Shaping a minibinder against a DUF1905 domain-containing protein

The target is a DUF1905 domain-containing protein, and the sequence used here may represent just one domain of it. Its site combines strands bearing aromatic side chains with loops that offer tryptophans, charged groups and backbone for hydrogen bonding.

The target sequence is: MAGTRYEFAAELWRWAARTEQWVFLRLPDDVSAEIADVPRPRAGFGAVKVAATIGGSRWRTSIFPERTGGPYVLPVKKAVRISEGLEVGDVARVGIETLDDAG

The starting minibinder, 69 residues long, is: SEDEAIAAYLASLNEEKRFKAGMEEMTKLGSKDPSKKKEFEAFLRKYIEFFGEGMIQELLDLYDDFFLQ

Predicted starting complex, target first:
Amino acid sequence: MAGTRYEFAAELWRWAARTEQWVFLRLPDDVSAEIADVPRPRAGFGAVKVAATIGGSRWRTSIFPERTGGPYVLPVKKAVRISEGLEVGDVARVGIETLDDAG
Amino acid sequence: SEDEAIAAYLASLNEEKRFKAGMEEMTKLGSKDPSKKKEFEAFLRKYIEFFGEGMIQELLDLYDDFFLQ
């Protein structure tokens, strides 16, 4: 079965005050729960490979639990932020498609 | 020794805190210089019994996203 696609809005935030280049957005709790419910072989802390879309930017990356049992976070690299004119505090419309090998 | 102190510290952490400790080490070594990624990987592999191969790969992917594009 192909990976599932989700769309949502989320605010960009900085992981730590001193690490200004580390920018993430948090997936909504309901989206996170749906992704977490899909059985996958566990590797590491539980990253899930995804194809991400914001505006005209599309890239492959991983989402991770922000904490055990918590929502996933998506890293938003500098090249995407520059391309889309986004900065910390902005809200982005995000598309996520999980990349399971079955798809 | 410093190695023993680091191992004892990592042994005291749960999986979530080990992942976050790896992210903090990444902050110290993050750069576009490829030799810094190799130093980061060497650190993780030195303590592989605490991080594990899967978490090492997750941390290396995150390094690429933030420092190497």

All structures here are predicted, and every change in binding is computed from them rather than measured.

The binder meets the site with its second and fourth helices. Each candidate makes swaps in the parent sequence, meaning the best binder so far, so a swapped residue always belongs to the binder.

What happens with Glu58→Val + Leu62→Trp, both in the fourth helix? Glu58 hydrogen-bonds to the backbone of the target's Phe45, Gly46 and Ala47, while Leu62 rests against target Phe64 and Pro75.

Predicted affinity falls. Trp62 reaches further, adding target Phe24 and Val73 and a hydrogen bond to the backbone of target Ser62. Val58, however, makes only nonpolar contacts, and the binder's Glu16 and Phe19 lose touch with target Phe45. The extra packing probably cannot repay the lost hold on that loop.

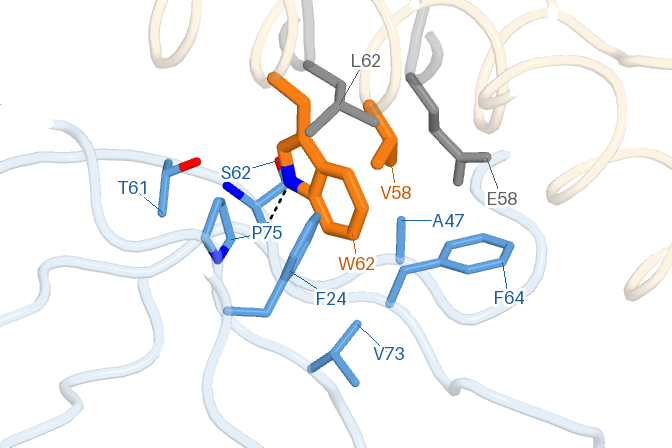
Glu58→Val + Leu62→Trp, with old side chains in gray, new ones in orange, and target residues including Phe24, Ala47 and Phe64 in blue. The close-ups each come from a single predicted structure, whose polar contacts are dashed; the text follows the consensus of the predictions, so the two can differ.

Does Glu58→Asp + Leu62→Phe fare differently? This keeps an acid facing the target's Phe45 loop and sets a ring beside target Phe64 and Pro75.

Again predicted affinity falls, and the binder cannot be placed with confidence. Aspartate may be too short to reach the loop backbone, or phenylalanine may fit poorly in leucine's space.

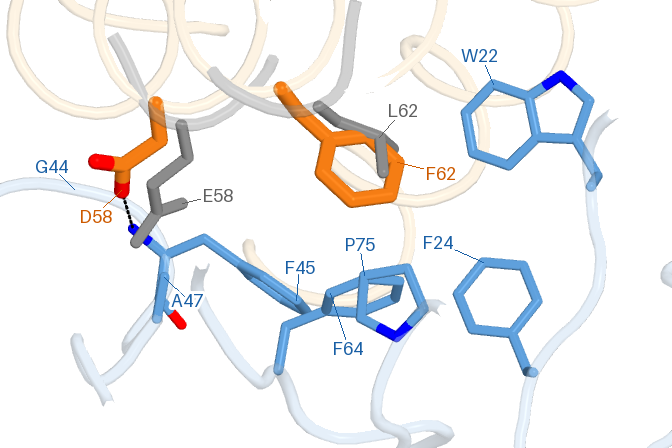
Glu58→Asp + Leu62→Phe, shown with target Phe45, Ala47, Phe64 and Pro75.

What about Met26→Lys + Thr27→Tyr + Leu62→Met? In the second helix, Met26 lies against target Trp22 and Thr27 grazes target Thr19 and Trp22. Leu62 meets target Phe64 and Pro75.

The result is a steep fall in predicted affinity, with no reliable arrangement of the complex. A charge and a bulky ring beside the target's tryptophan could be disruptive, but so could the more flexible side chain at binder position 62.

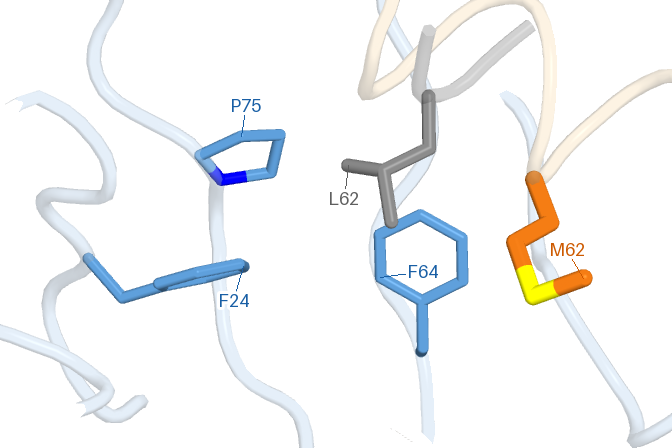
Leu62→Met, overlaid on the parent's pose, with target Phe24, Phe64 and Pro75.

How does Thr27→Tyr + Asp61→Glu + Leu62→Val do? It enlarges the residue near target Thr19, lengthens the acid that pairs with target Lys49, and shortens the side chain on target Phe64.

Predicted affinity falls sharply, and the binding geometry is uncertain. Tyrosine may crowd the target loop, while valine has less reach than leucine and suits a helix less well.

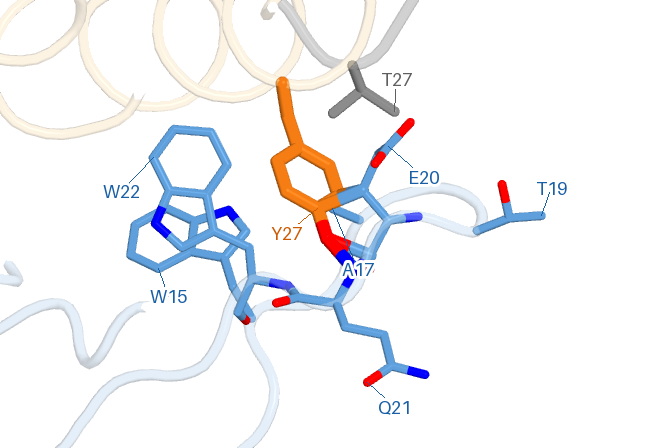
Thr27→Tyr beside target Trp15, Thr19, Gln21 and Trp22.

What follows from Thr27→Asp + Asp61→Glu, which alters the light contact with target Thr19 and Trp22 and the salt bridge to target Lys49?

Predicted affinity rises, and this candidate becomes the parent sequence. Asp27 hydrogen-bonds to the backbone of target Arg18 and Thr19 and to the side chains of target Thr19 and Trp22. Glu61 trades the salt bridge for hydrogen bonds to target Ser62. A short acid anchoring the loop is a plausible source of the gain, though the swaps are not tested apart.

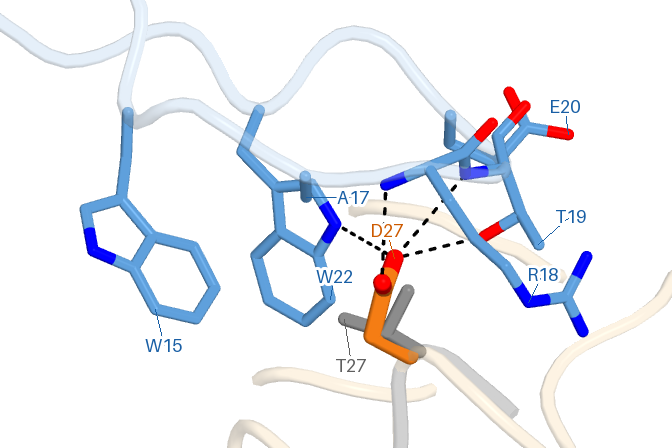
Thr27→Asp with target Ala17, Arg18, Thr19 and Trp22.

Where does Glu15→Arg + Lys28→Glu + Gly54→Lys lead? In the second helix, Glu15 forms a salt bridge with target Arg42 and touches target Phe45, and Lys28 skims target Arg18. Gly54, in the fourth, just reaches target Gly44.

It leads to a large fall in predicted affinity. Glu28 and Asp27 of the binder both pair with target Arg18, and Lys54 settles against target Ala43 and Gly44, but Arg15 now puts a positive charge close to target Arg42. Turning attraction into repulsion there may outweigh the additions.

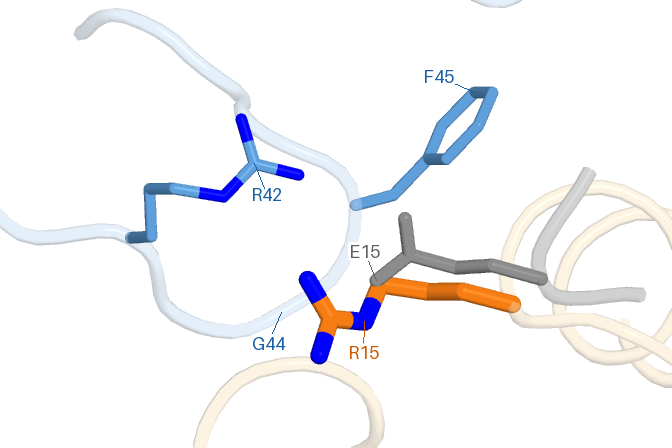
Glu15→Arg near target Arg42, Gly44 and Phe45.

What does Glu15→Asn + Phe50→Tyr + Phe66→Tyr bring? Glu15 is the partner of target Arg42, Phe50 in the third helix has no lasting target contact, and Phe66 in the fourth sits among target Trp22, Val23, Phe24 and Pro75.

Predicted affinity rises, so all three swaps are carried forward. Tyr66 still meets target Trp22 and Pro75, extends to Val76 and Lys77, and hydrogen-bonds to the backbone of target Gln21 and Val23. Asn15 only brushes the target, Tyr50 stays clear of it, and the binder's Glu61 pairs with target Lys49. Tyrosine likely helps by adding a polar tip to a well-placed ring. The salt bridge to target Arg42 appears dispensable.

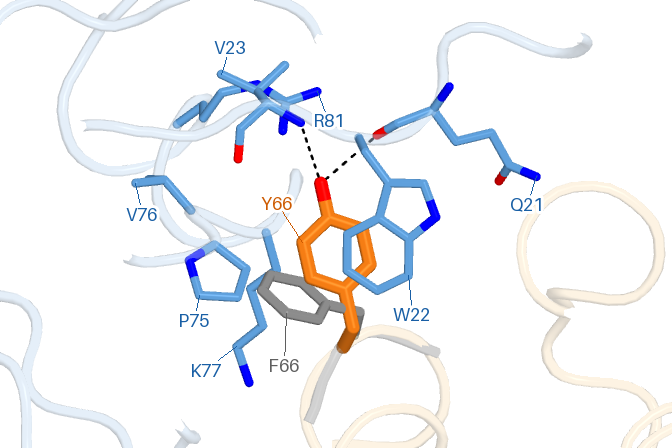
Phe66→Tyr, with the earlier binder overlaid on the new pose, among target Gln21, Trp22, Val23 and Lys77.

How might Met26→Ala + Gly54→Lys + Gln69→Asn turn out? Met26 leans on target Trp22, Gly54 lightly touches target Gly44, and the terminal Gln69 bonds through its backbone to target Lys77.

This candidate raises predicted affinity and takes over as the parent sequence. Lys54 lies against target Ala43, Asn69 keeps the backbone bond, and Ala26 hardly reaches target Trp22. Replacing glycine may steady the helix, and alanine may leave the target loop more room, but the contacts alone do not settle the cause.

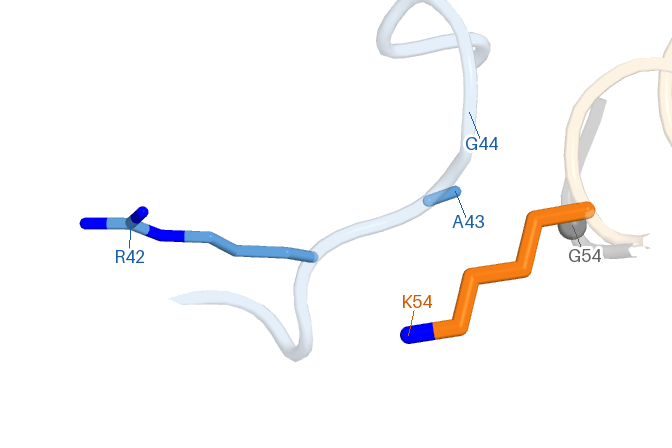
Gly54→Lys alongside target Arg42, Ala43 and Gly44.

What is the effect of Arg45→Glu + Met55→Glu + Glu61→Asp? The binder's Arg45, in the third helix, has no persistent target contact, Met55 in the fourth touches target Gly44, and Glu61 pairs with target Lys49.

Predicted affinity falls. Asp61 preserves the salt bridge and Glu55 meets target Gly44 and Phe45, but the binder's second helix loses contacts with target Phe45, Phe64 and Glu66. An extra acid near the binder's Glu58, with no positive partner on the target, may be costly.

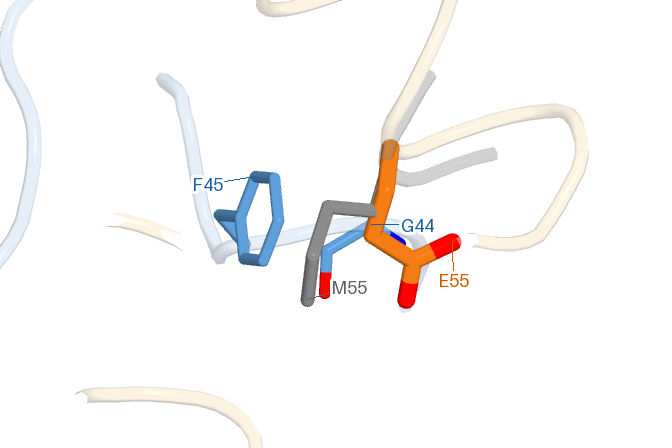
Met55→Glu next to target Gly44 and Phe45.

Does Ala5→Glu + Lys28→Glu + Arg45→Glu matter? These positions lie in the first, second and third helices, and none has a steady target contact in the current parent sequence.

It does, and predicted affinity falls. Glu28 grazes target Thr19, while the binder's Asp27, Gly30 and Phe67 lose contacts with target Gln21. The added negative charge may act indirectly, since the swapped residues' own contacts explain little.

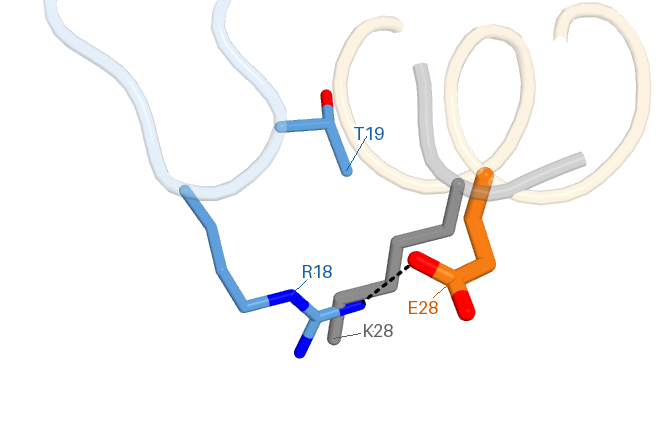
Lys28→Glu with target Arg18 and Thr19.

What comes of Glu16→Tyr + Phe67→Ser + Asn69→Gln? Glu16, in the second helix, touches target Phe45 and Arg67 and hydrogen-bonds to target Thr68. The binder's Phe67 covers target Gln21 and Trp22, and the backbone of Asn69 bonds to target Lys77.

Predicted affinity falls a long way, and no dependable pose emerges. Losing the acid's hydrogen bonds or the ring against target Trp22 seems more likely to matter than restoring the original terminal glutamine.

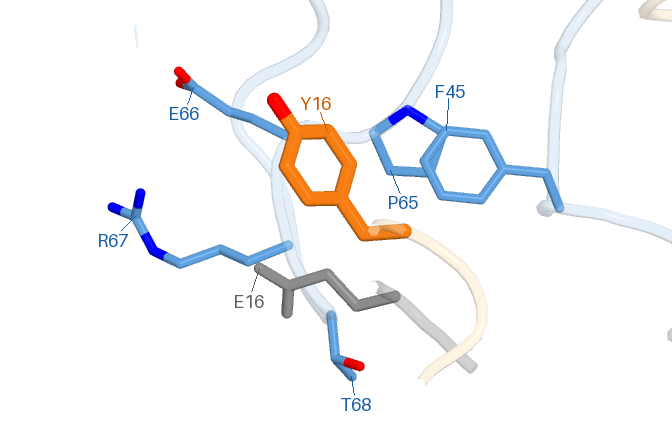
Glu16→Tyr among target Phe45, Glu66, Arg67 and Thr68.

And Met55→Glu + Asp64→Lys, both in the fourth helix? Met55 rests on target Gly44, whereas Asp64 has no regular partner on the target.

Here predicted affinity falls heavily, leaving the binder's placement unresolved. Glutamate at binder position 55 again accompanies a loss, which suggests it suits this spot poorly, although the charge reversal at position 64 may contribute.

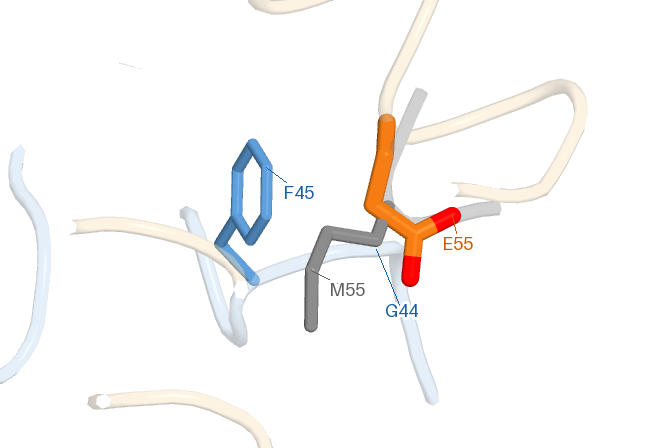
Met55→Glu, drawn with target Gly44 and Phe45.

How does the interface take Asp27→Ser + Glu58→Met + Tyr66→His? In this parent sequence Asp27 bonds to the backbone of target Glu20 and Gln21, and Glu58 to that of target Gly44 through Ala47. Tyr66 bonds to target Gln21, Val23 and Arg81.

A large fall in predicted affinity follows, without a trustworthy structure. Serine has less reach, methionine cannot replace a carboxylate's hydrogen bonds, and histidine is shorter than tyrosine, so several anchors probably loosen together.

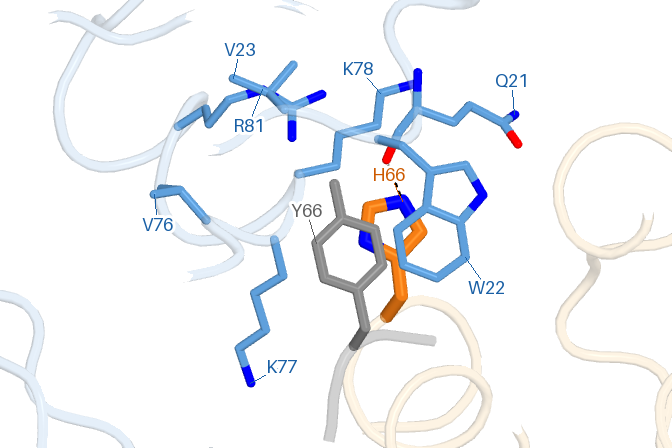
Tyr66→His with target Gln21, Trp22, Val23 and Arg81.

What should we expect of Asp27→Gln + Leu62→Tyr? Asp27 nestles against target Thr19, Gln21 and Trp22, and the binder's Leu62 against the target's Ser62 and Phe64.

Predicted affinity falls steeply, and the new contacts cannot be read reliably. Glutamine may be too long for the loop and lacks the charge, while tyrosine may be the wrong shape for the strand surface.

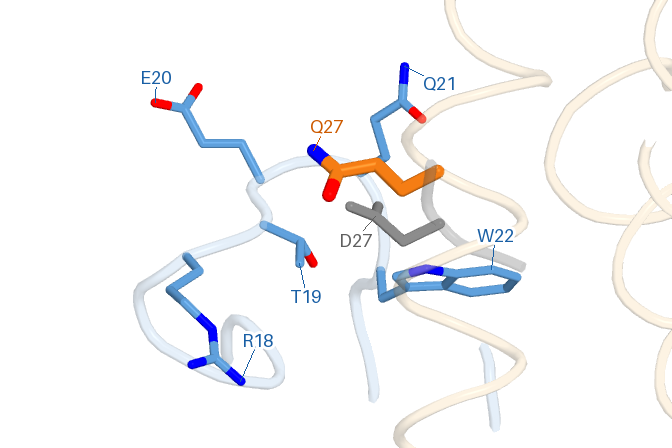
Asp27→Gln beside the target loop from Arg18 to Trp22.

Which way does Asn15→Ser + Met23→Arg + Glu24→Phe go? Along the second helix, Asn15 bonds to the backbone of target Gly44, Met23 sits among target Trp15, Trp22, Phe24 and Phe64, and Glu24 touches target Trp15.

Predicted affinity falls far below that of the parent sequence, with no convincing bound position. Putting a charged arginine where methionine fills an aromatic cluster is a likely cause, though the other swaps cannot be cleared.

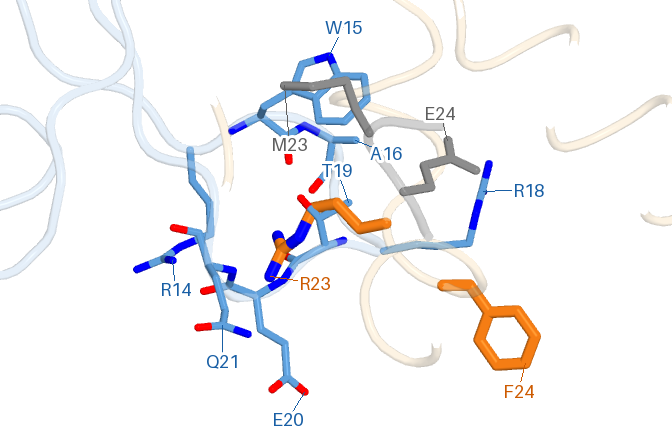
Met23→Arg + Glu24→Phe, overlaid on the parent's pose, with target Trp15, Arg18 and Gln21.

What about Lys20→Glu + Glu58→Asp + Tyr66→Met? Lys20, in the second helix, lies on target Trp15 and bonds to the backbone of target Glu66. Glu58 holds the target's Phe45 loop, and Tyr66 lies against target Trp22 and Pro75 through Lys77.

The fall in predicted affinity is large, and the pose is in doubt. Methionine lacks tyrosine's ring and hydroxyl, aspartate shortens the acid, and glutamate cannot donate lysine's hydrogen bond. Any of these could be responsible.

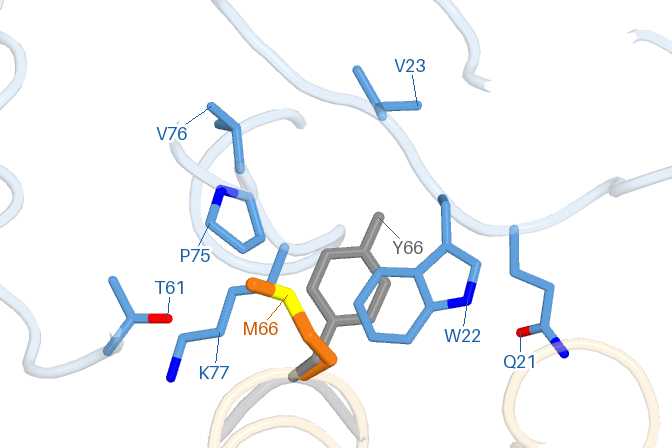
Tyr66→Met, overlaid on the parent's pose, with target Gln21, Trp22, Pro75 and Lys77.

What does Ile48→Arg + Glu61→Asp do? Ile48, in the third helix, makes no sustained contact with the target, and Glu61 forms the salt bridge to target Lys49.

Predicted affinity rises, and both swaps are kept. Asp61 maintains the bridge, Arg48 stays off the interface, and the binder's Lys54 gains contact with target Gly44. These small changes do not clearly explain the gain. Arginine may help by offsetting the binder's net negative charge.

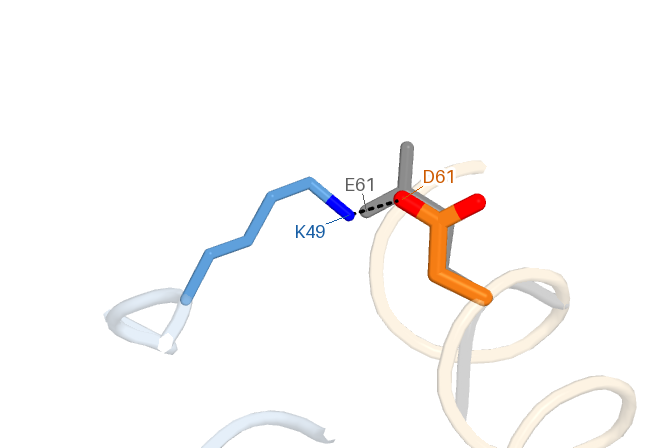
Glu61→Asp opposite target Lys49.

That candidate is the best overall, with predicted affinity far above the start and a confidently modelled interface. It carries Glu15→Asn + Met26→Ala + Thr27→Asp + Ile48→Arg + Phe50→Tyr + Gly54→Lys + Phe66→Tyr + Gln69→Asn, while position 61 is back to its original aspartate.

Its sequence is: SEDEAIAAYLASLNNEKRFKAGMEEADKLGSKDPSKKKEFEAFLRKYREYFGEKMIQELLDLYDDYFLN

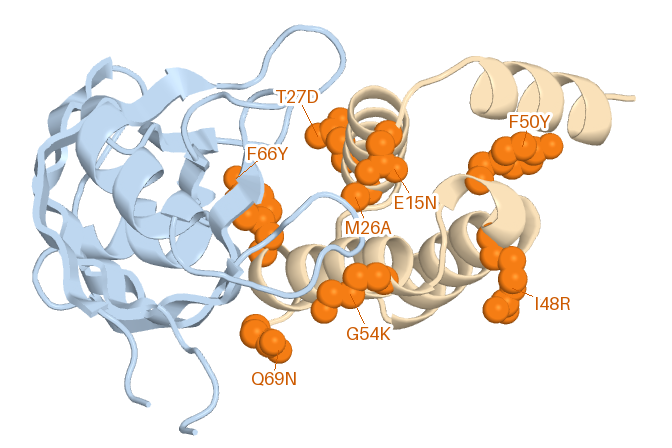
The whole final complex, with the target in pale blue, the binder in pale orange, and side chains that differ from the start as orange spheres.

What, then, does this target want? The predictions favor a nonpolar center bordered by hydrogen bonds to the target's backbone. The binder's Phe19, Met23 and Leu62 cover the aromatic patch around target Phe64, and its Phe67 lies on target Trp22. Around them, the favored binder has a short acid at 27 for the target's Gln21 loop, glutamate at 58 for the Phe45 loop, glutamate at 16 for target Thr68, and tyrosine at 66 to both pack and hydrogen-bond. Either acid at binder position 61 can pair with target Lys49, and a neutral asparagine serves at 15.

The predictions disfavor arginine at binder positions 15 and 23, an acid at 55, extra negative charge away from the interface, and the replacements tried for the binder's Glu58, Leu62 and Tyr66. Because every swap comes in company, these are best read as patterns across candidates, with the share of any single residue still uncertain.